Target, a putative acetyltransferase from Bacillota: MINLKEGNNKFYLGDNENDIKAEVTYINSSNNTLILNHTFVSKELRGQKIGAQLVKRVVDYARENNKKIIPQCWFADDEFKAHKEYEDVLAK

Starting binder, a nanobody (VHH): QLQLVESGGGLVQAGGSLRLSCTASGSAYVMGWFRQGPGKEREFVAVIVVSRGRTYYVDSVKGRFTISRDNAKNTLYLQMNSLKSEDTAVYYCAASEDNQEYPDYWGKGTRVTVSS

Predicted structure:
Amino acid sequence: MINLKEGNNKFYLGDNENDIKAEVTYINSSNNTLILNHTFVSKELRGQKIGAQLVKRVVDYARENNKKIIPQCWFADDEFKAHKEYEDVLAK
Amino acid sequence: QLQLVESGGGLVQAGGSLRLSCTASGSAYVMGWFRQGPGKEREFVAVIVVSRGRTYYVDSVKGRFTISRDNAKNTLYLQMNSLKSEDTAVYYCAASEDNQEYPDYWGKGTRVTVSS
């Protein structure tokens, strides 16, 4: 598992939030729900399954904080459909 | 170097239909359509995850647009029905070499104008 840094409503790889090489972002909802709305992986990091690891990090965060996830972006939605074990944190 | 060539854009009255085509020079893991309306940022429209055959749409086009692919011709389609003036945009074919949200390769775009 790559070591992702924690930012403001995000997890990322990069030197700092102004030099991001990969990231996943979310929006907190009043319904104890995270809206996973964006992922980004720079071209130099492609082929290393970084996108999947970004989604997993938000899943782990949601589990740790008793939250549910709305996978709003298509990539996150596809990851949730491919991973039945994420259903414990799937909102609807 | 994956190359993408769009066609099928044009002028259509509201309520009408258009079918966009995009021919790819090689294989891709993800293919899709994005659009950029006047004065707006480029936005996601539809994507197909080639290995899974799974499709995704932005909410504003669900039930009206259908993305599909002809594997033999290596061609991506967007069937656009019940067109509205807000669908007016340059439509871009896009593709990715692996499973990523943001595409690596873009076509030149094909203009769609929906008149009221």

The site on the target spans a helical surface bearing Trp74, Phe75, Asp77, Asp78, Glu79 and Lys81, a strand from Asn37 to Val41, and the loop residues Arg46, Gly47 and Cys73. It thus offers aromatic rings beside an acidic patch, with a positive charge at Arg46. Residues are numbered sequentially along each chain, not by an antibody scheme. All structures, and all judgments of whether a mutation strengthens, weakens or maintains binding, are computed rather than measured. Each trial modifies the baseline, the best design up to that point.

Trial 1 applies p.Asn99Thr to the starting binder, in which Asn99 rests against target Phe75. If we introduce this mutation, the prediction is looser binding. The variant has no reliably modelled pose, but threonine branches close to the backbone and may fit less well beside the target ring.

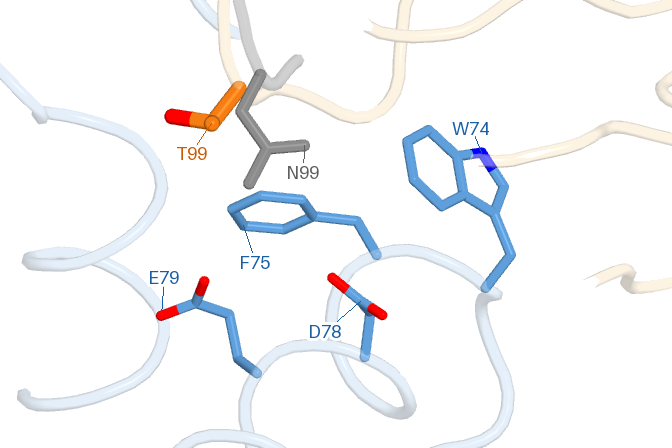
Binder p.Asn99Thr, with the old side chain in gray, the new one in orange, and target Trp74, Phe75, Asp78 and Glu79 in blue. Here and below, any dashes link polar atoms that lie close in one sampled model; a bond that most other predictions lack is treated as absent in the text.

Trial 2, p.Gln100Ser, changes a residue that lies against target Arg46. With serine in place, predicted binding is weaker than for the baseline. Its contacts are uncertain, although serine is plausibly too short to reach along the arginine as glutamine does.

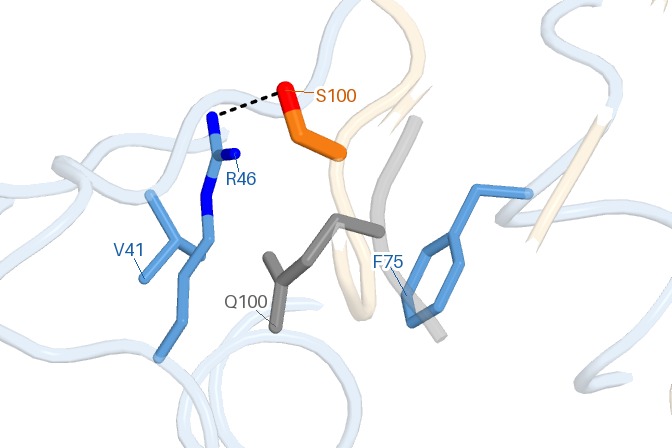
Binder p.Gln100Ser, with target Val41, Arg46 and Phe75.

Trial 3 is p.Val47Trp. Binder Val47, together with Val30, Phe44, Val49 and Tyr56, surrounds target Trp74. The computed effect on binding, judged against the baseline, is a reduction. No dependable pose emerges; a bulky indole may take up space that the target's own tryptophan needs.

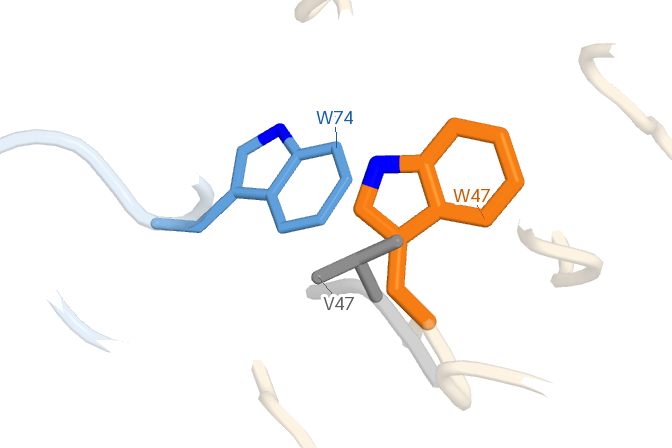
Binder p.Val47Trp, with target Trp74.

Trial 4 combines p.Asn99Tyr and p.Tyr102Asp. The asparagine contacts target Phe75, while the outgoing tyrosine only grazes target Arg46. If we introduce both, we see far tighter predicted binding, and this variant becomes the baseline.

Binder Tyr99 lies against target Trp74, Phe75, Asp78 and Glu79 and hydrogen-bonds to the acidic pair. Binder Asp102 lightly brushes target His38, Thr39, Phe40 and Arg46. Nearby, binder Glu101 gains contact with target His38 and loses its backbone hydrogen bond to target Trp74. Tyrosine seems suited to position 99 because it offers a ring to the aromatic residues and a hydroxyl to the acids, but the trial does not separate the two mutations.

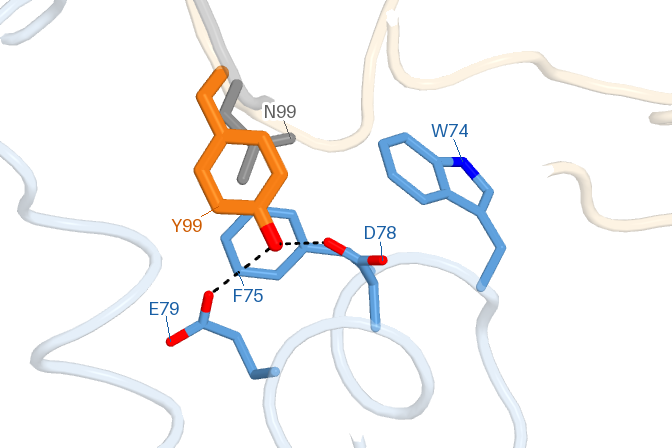
Binder p.Asn99Tyr, with target Trp74, Phe75, Asp78 and Glu79.

Trial 5 pairs p.Gln100Asp with p.Tyr105Lys. The glutamine touches target Arg46, and the tyrosine has no persistent target contact. With both in place, binding is predicted to be far weaker than for the baseline. The complex cannot be modelled with confidence. An acid near an arginine might seem favorable, but aspartate, like serine, may lack the reach, and the lysine may carry its own cost.

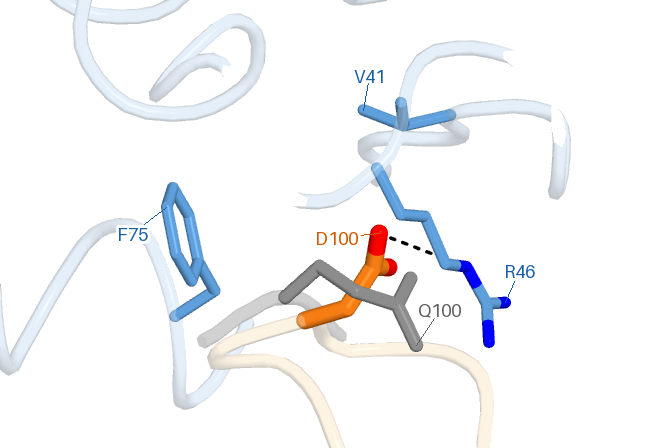
Binder p.Gln100Asp, with target Val41, Arg46 and Phe75.

Trial 6 changes the same neighbor of target Arg46 alone, through p.Gln100Tyr. The modelled effect relative to the baseline is a large reduction in binding, with no trustworthy pose. Since both smaller and larger replacements fare poorly, the position probably favors glutamine's combination of length, flexibility and polarity.

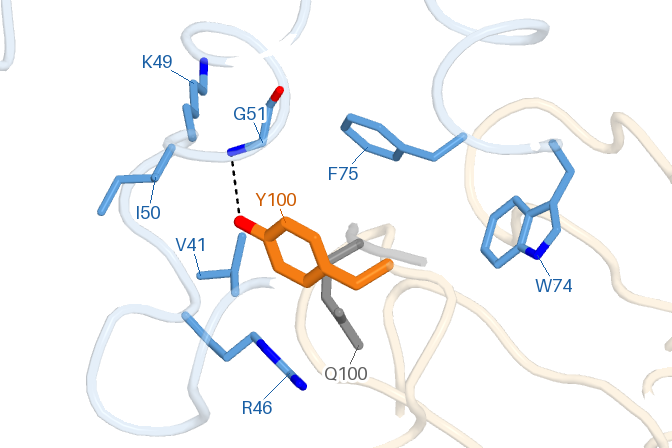
Binder p.Gln100Tyr, with target residues including Val41, Arg46, Trp74 and Phe75.

Trial 7 introduces p.Tyr56Glu and p.Tyr105Phe. Binder Tyr56 sits against target Trp74, Asp77 and Asp78 and hydrogen-bonds to the side chain and backbone of Asp78; binder Tyr105 has no regular target partner. If we make these mutations, the expected result is far looser binding. The new contacts are unresolved. Glutamate would remove a ring from beside the tryptophan and bring negative charge to the acidic patch, a likely cost, though not one tested alone.

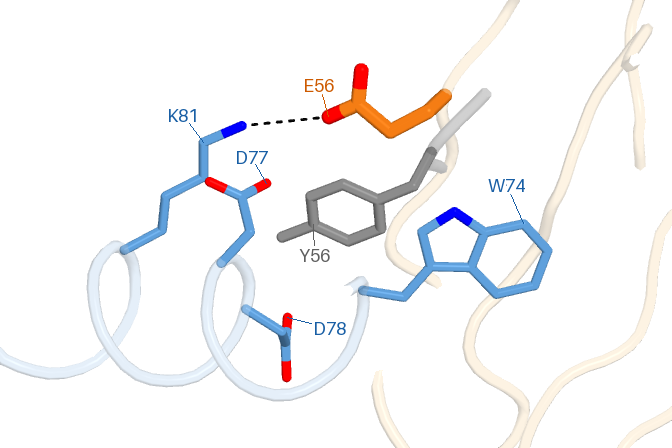
Binder p.Tyr56Glu, with target Trp74, Asp77, Asp78 and Lys81.

Trial 8 joins p.Arg54Lys to p.Ser96Glu. The arginine forms a salt bridge with target Asp78 and leans on target Lys81, while the serine just skims target Arg46. With this pair in place, computed binding is far weaker than for the baseline. No reliable pose is obtained. Lysine keeps the charge but lacks arginine's reach and broad hydrogen-bonding group, and glutamate may crowd the base of the binder loop; either could be responsible.

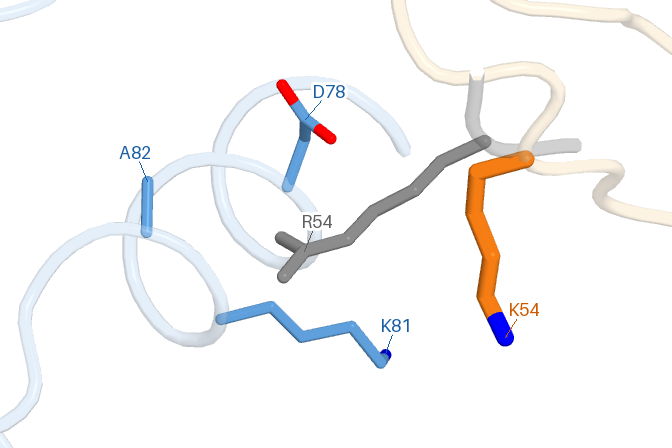
Binder p.Arg54Lys, with target Asp78, Lys81 and Ala82.

Trial 9, p.Asp104Arg, reverses the charge of a residue that forms a salt bridge with target Arg46. The predicted effect, judged against the baseline, is a large reduction in binding. Binder Arg104 finds no lasting target partner, and the pose shifts. Binder Glu97 now pairs with target Arg46, and binder Arg54 gains packing against target Asp78. However, binder Tyr99 loses its hydrogen bonds to target Asp78 and Glu79, along with its packing against Glu79. Repulsion between the arginines may therefore disturb the interface well beyond the mutation.

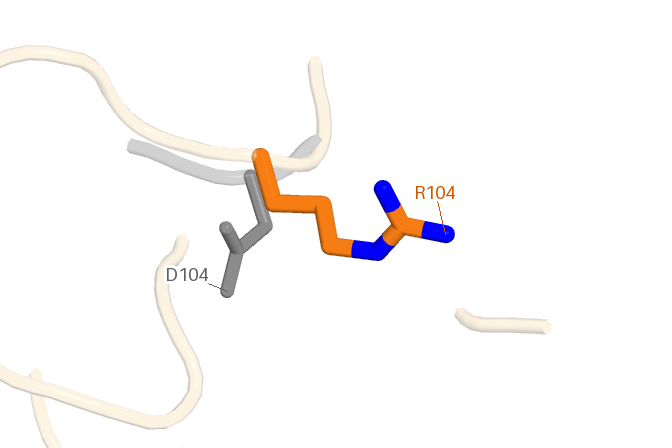
Binder p.Asp104Arg, with the old binder laid onto the new pose and no target residue close enough to draw.

Trial 10 comprises p.Tyr99Lys and p.Asp104Glu. The tyrosine spans target Trp74, Phe75, Asp78 and Glu79, and the aspartate pairs with target Arg46. If we introduce both, modelled binding is looser. Binder Glu104 keeps the salt bridge and also rests against target Arg46. Binder Lys99 touches target Phe75 and Asp78 and forms salt bridges with Asp78 and Glu79, but no longer contacts Trp74. Charge pairing may not make up for the lost ring, although the longer acid at 104 could also contribute.

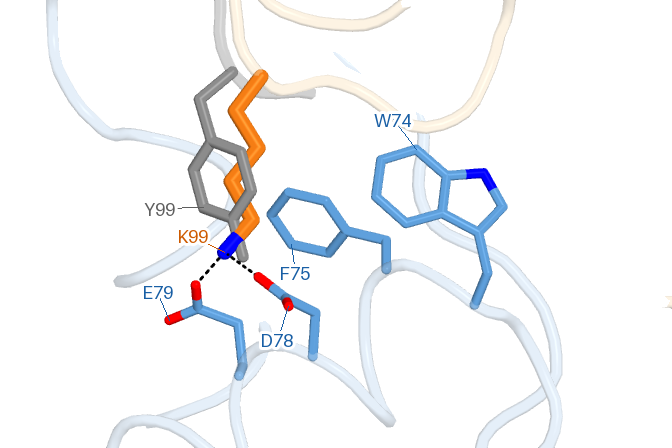
Binder p.Tyr99Lys, with target Trp74, Phe75, Asp78 and Glu79.

Trial 11 combines p.Asp98Glu and p.Glu101Tyr. Binder Asp98 contacts target Arg46 and hydrogen-bonds to the backbone of target Gly47. Binder Glu101 nestles among target His38, Cys73, Trp74 and Phe75, hydrogen-bonding to the backbone and side chain of target Thr39. With these mutations in place, binding is expected to be far weaker than for the baseline. The binder's placement is uncertain. Tyrosine probably cannot reproduce the carboxylate's hydrogen bonds in that space, and lengthening residue 98 may misalign its contacts.

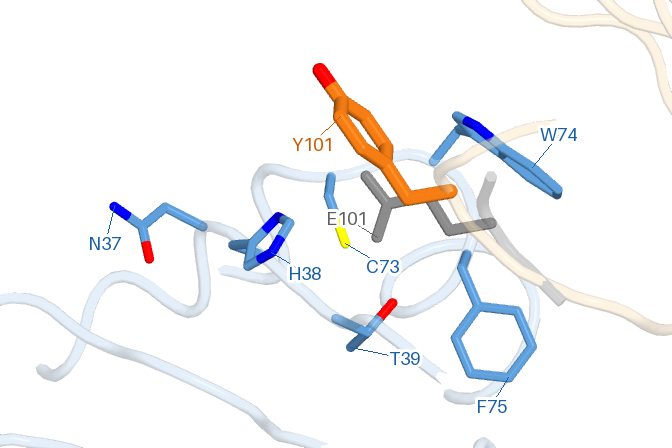
Binder p.Glu101Tyr, with target Asn37, His38, Thr39, Cys73, Trp74 and Phe75.

Trial 12 applies p.Gln100Trp and p.Glu101Leu, at residues that respectively touch target Arg46 and hydrogen-bond to target Thr39. Their computed effect against the baseline is a large reduction in binding, and no convincing pose is found. The leucine side chain cannot form hydrogen bonds, and tryptophan may be too bulky at 100, but their shares of the loss are unknown.

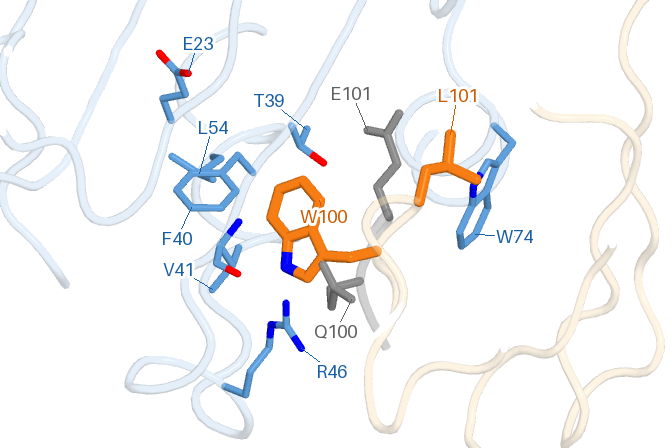
Binder p.Gln100Trp and p.Glu101Leu laid onto the earlier design's pose, with target residues including Thr39, Val41, Arg46 and Trp74.

Trial 13 pairs p.Arg54Leu with p.Tyr99Ala. Both old residues engage target Asp78; the arginine also touches target Lys81, and the tyrosine target Trp74, Phe75 and Glu79. If we introduce the pair, the prediction is far looser binding. New contacts cannot be assigned, but the loss plausibly reflects removing polar partners of the acidic patch together with an aromatic surface.

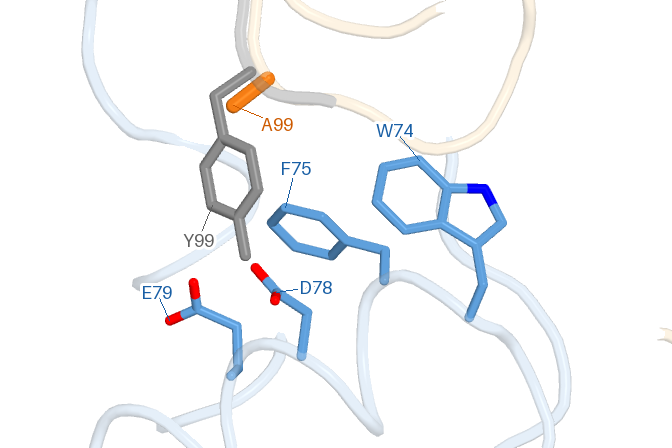
Binder p.Tyr99Ala, with target Trp74, Phe75, Asp78 and Glu79.

Trial 14, p.Pro103Leu, alters a loop residue that makes no consistent contact with the target. With leucine in place, predicted binding is stronger than for the baseline, and the mutation is carried forward. Leucine makes no consistent contact either, so the contacts do not explain the gain. Removing proline's backbone constraint might let the loop settle more favorably.

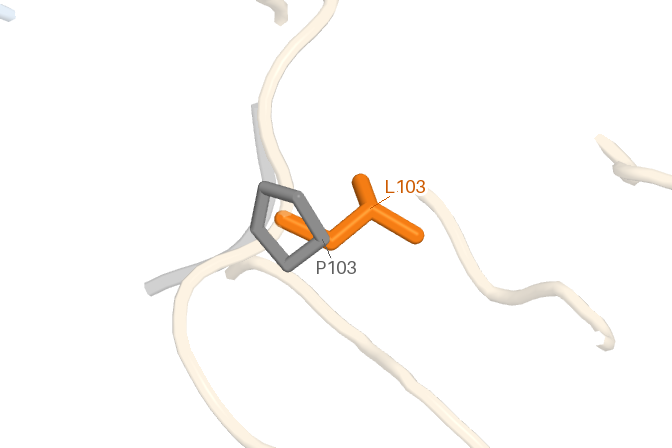
Binder p.Pro103Leu, with no target residue close enough to draw.

Trial 15 is p.Arg52Thr, at an arginine that lies against target Asp78 and forms a salt bridge with it. The modelled effect on binding, judged against the baseline, is an improvement, and this mutation is also kept. Binder Thr52 has no stable target contact, and binder Val49 loses its contact with target Trp74. These losses do not account for the result. One possibility is that the arginine is redundant or crowded beside target Asp78, which binder Arg54, Tyr56 and Tyr99 already engage.

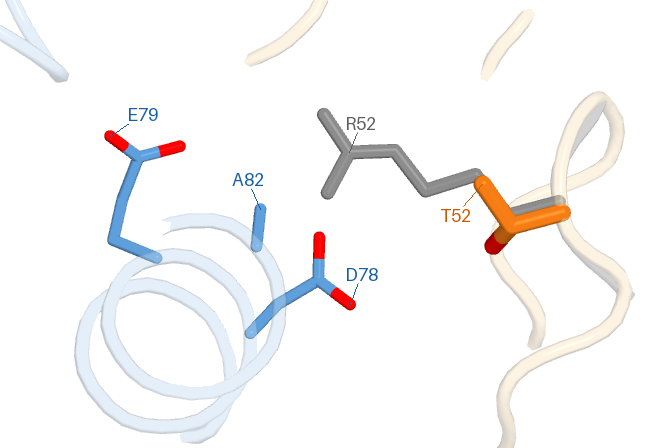
Binder p.Arg52Thr, with target Asp78, Glu79 and Ala82.

Trial 16 introduces p.Tyr99Gly. In the current baseline, the tyrosine contacts target Trp74, Phe75 and Glu79 and hydrogen-bonds to Asp78 and Glu79. If we make this mutation, computed binding is looser, and the baseline stands. Binder Gly99 makes only glancing contact with target Gly51 and Phe75. Binder Glu101 gains contact with target His38 but loses its packing against Trp74 and Phe75, suggesting that the tyrosine also helps position the neighboring loop residues.

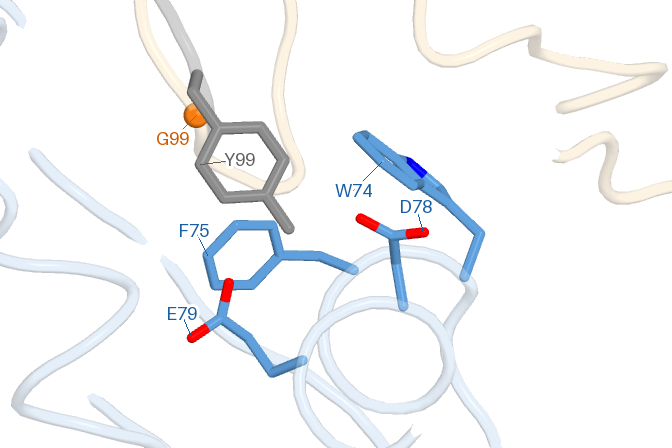
Binder p.Tyr99Gly, with target Trp74, Phe75, Asp78 and Glu79.

The best design overall is that of trial 15, carrying p.Arg52Thr, p.Asn99Tyr, p.Tyr102Asp and p.Pro103Leu. It is predicted to bind far better than the starting binder, and its interface is modelled with confidence.

Its sequence is: QLQLVESGGGLVQAGGSLRLSCTASGSAYVMGWFRQGPGKEREFVAVIVVSTGRTYYVDSVKGRFTISRDNAKNTLYLQMNSLKSEDTAVYYCAASEDYQEDLDYWGKGTRVTVSS

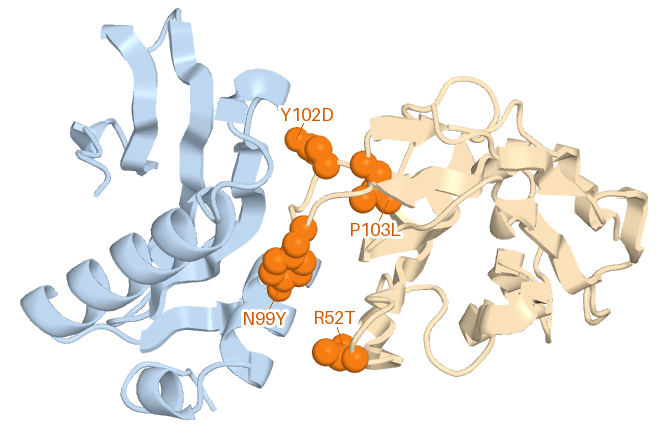
The whole final complex, with the target in pale blue, the binder in pale orange, and side chains that differ from the start as orange spheres.

The predictions favor a binder that encloses target Trp74 with Val30, Phe44, Val47 and Tyr56, keeping position 47 compact. Tyrosines at binder positions 56 and 99 suit the boundary between the target's aromatic and acidic residues, providing both ring contact and hydrogen bonds, while binder Arg54 supplies a positive charge to target Asp78. Toward the strand, the models favor a carboxylate at binder position 101 to hydrogen-bond with target Thr39. Around target Arg46, they favor binder Asp98, a flexible, polar Gln100 that also reaches target Val41, and an acid at 104. Support for binder positions 54, 56, 98 and 101 comes from contacts and paired mutations, and for 30 and 44 from contacts alone.

The predictions also prefer threonine to arginine at binder position 52 and leucine to proline at 103, although neither replacement steadily touches the target. They argue against tryptophan at 47, small residues at 99, short or aromatic residues at 100 and positive charge at 104, and less directly against an acid at 56 or a hydrophobic residue at 101. Additional salt bridges to the acidic patch do not by themselves ensure better predicted binding.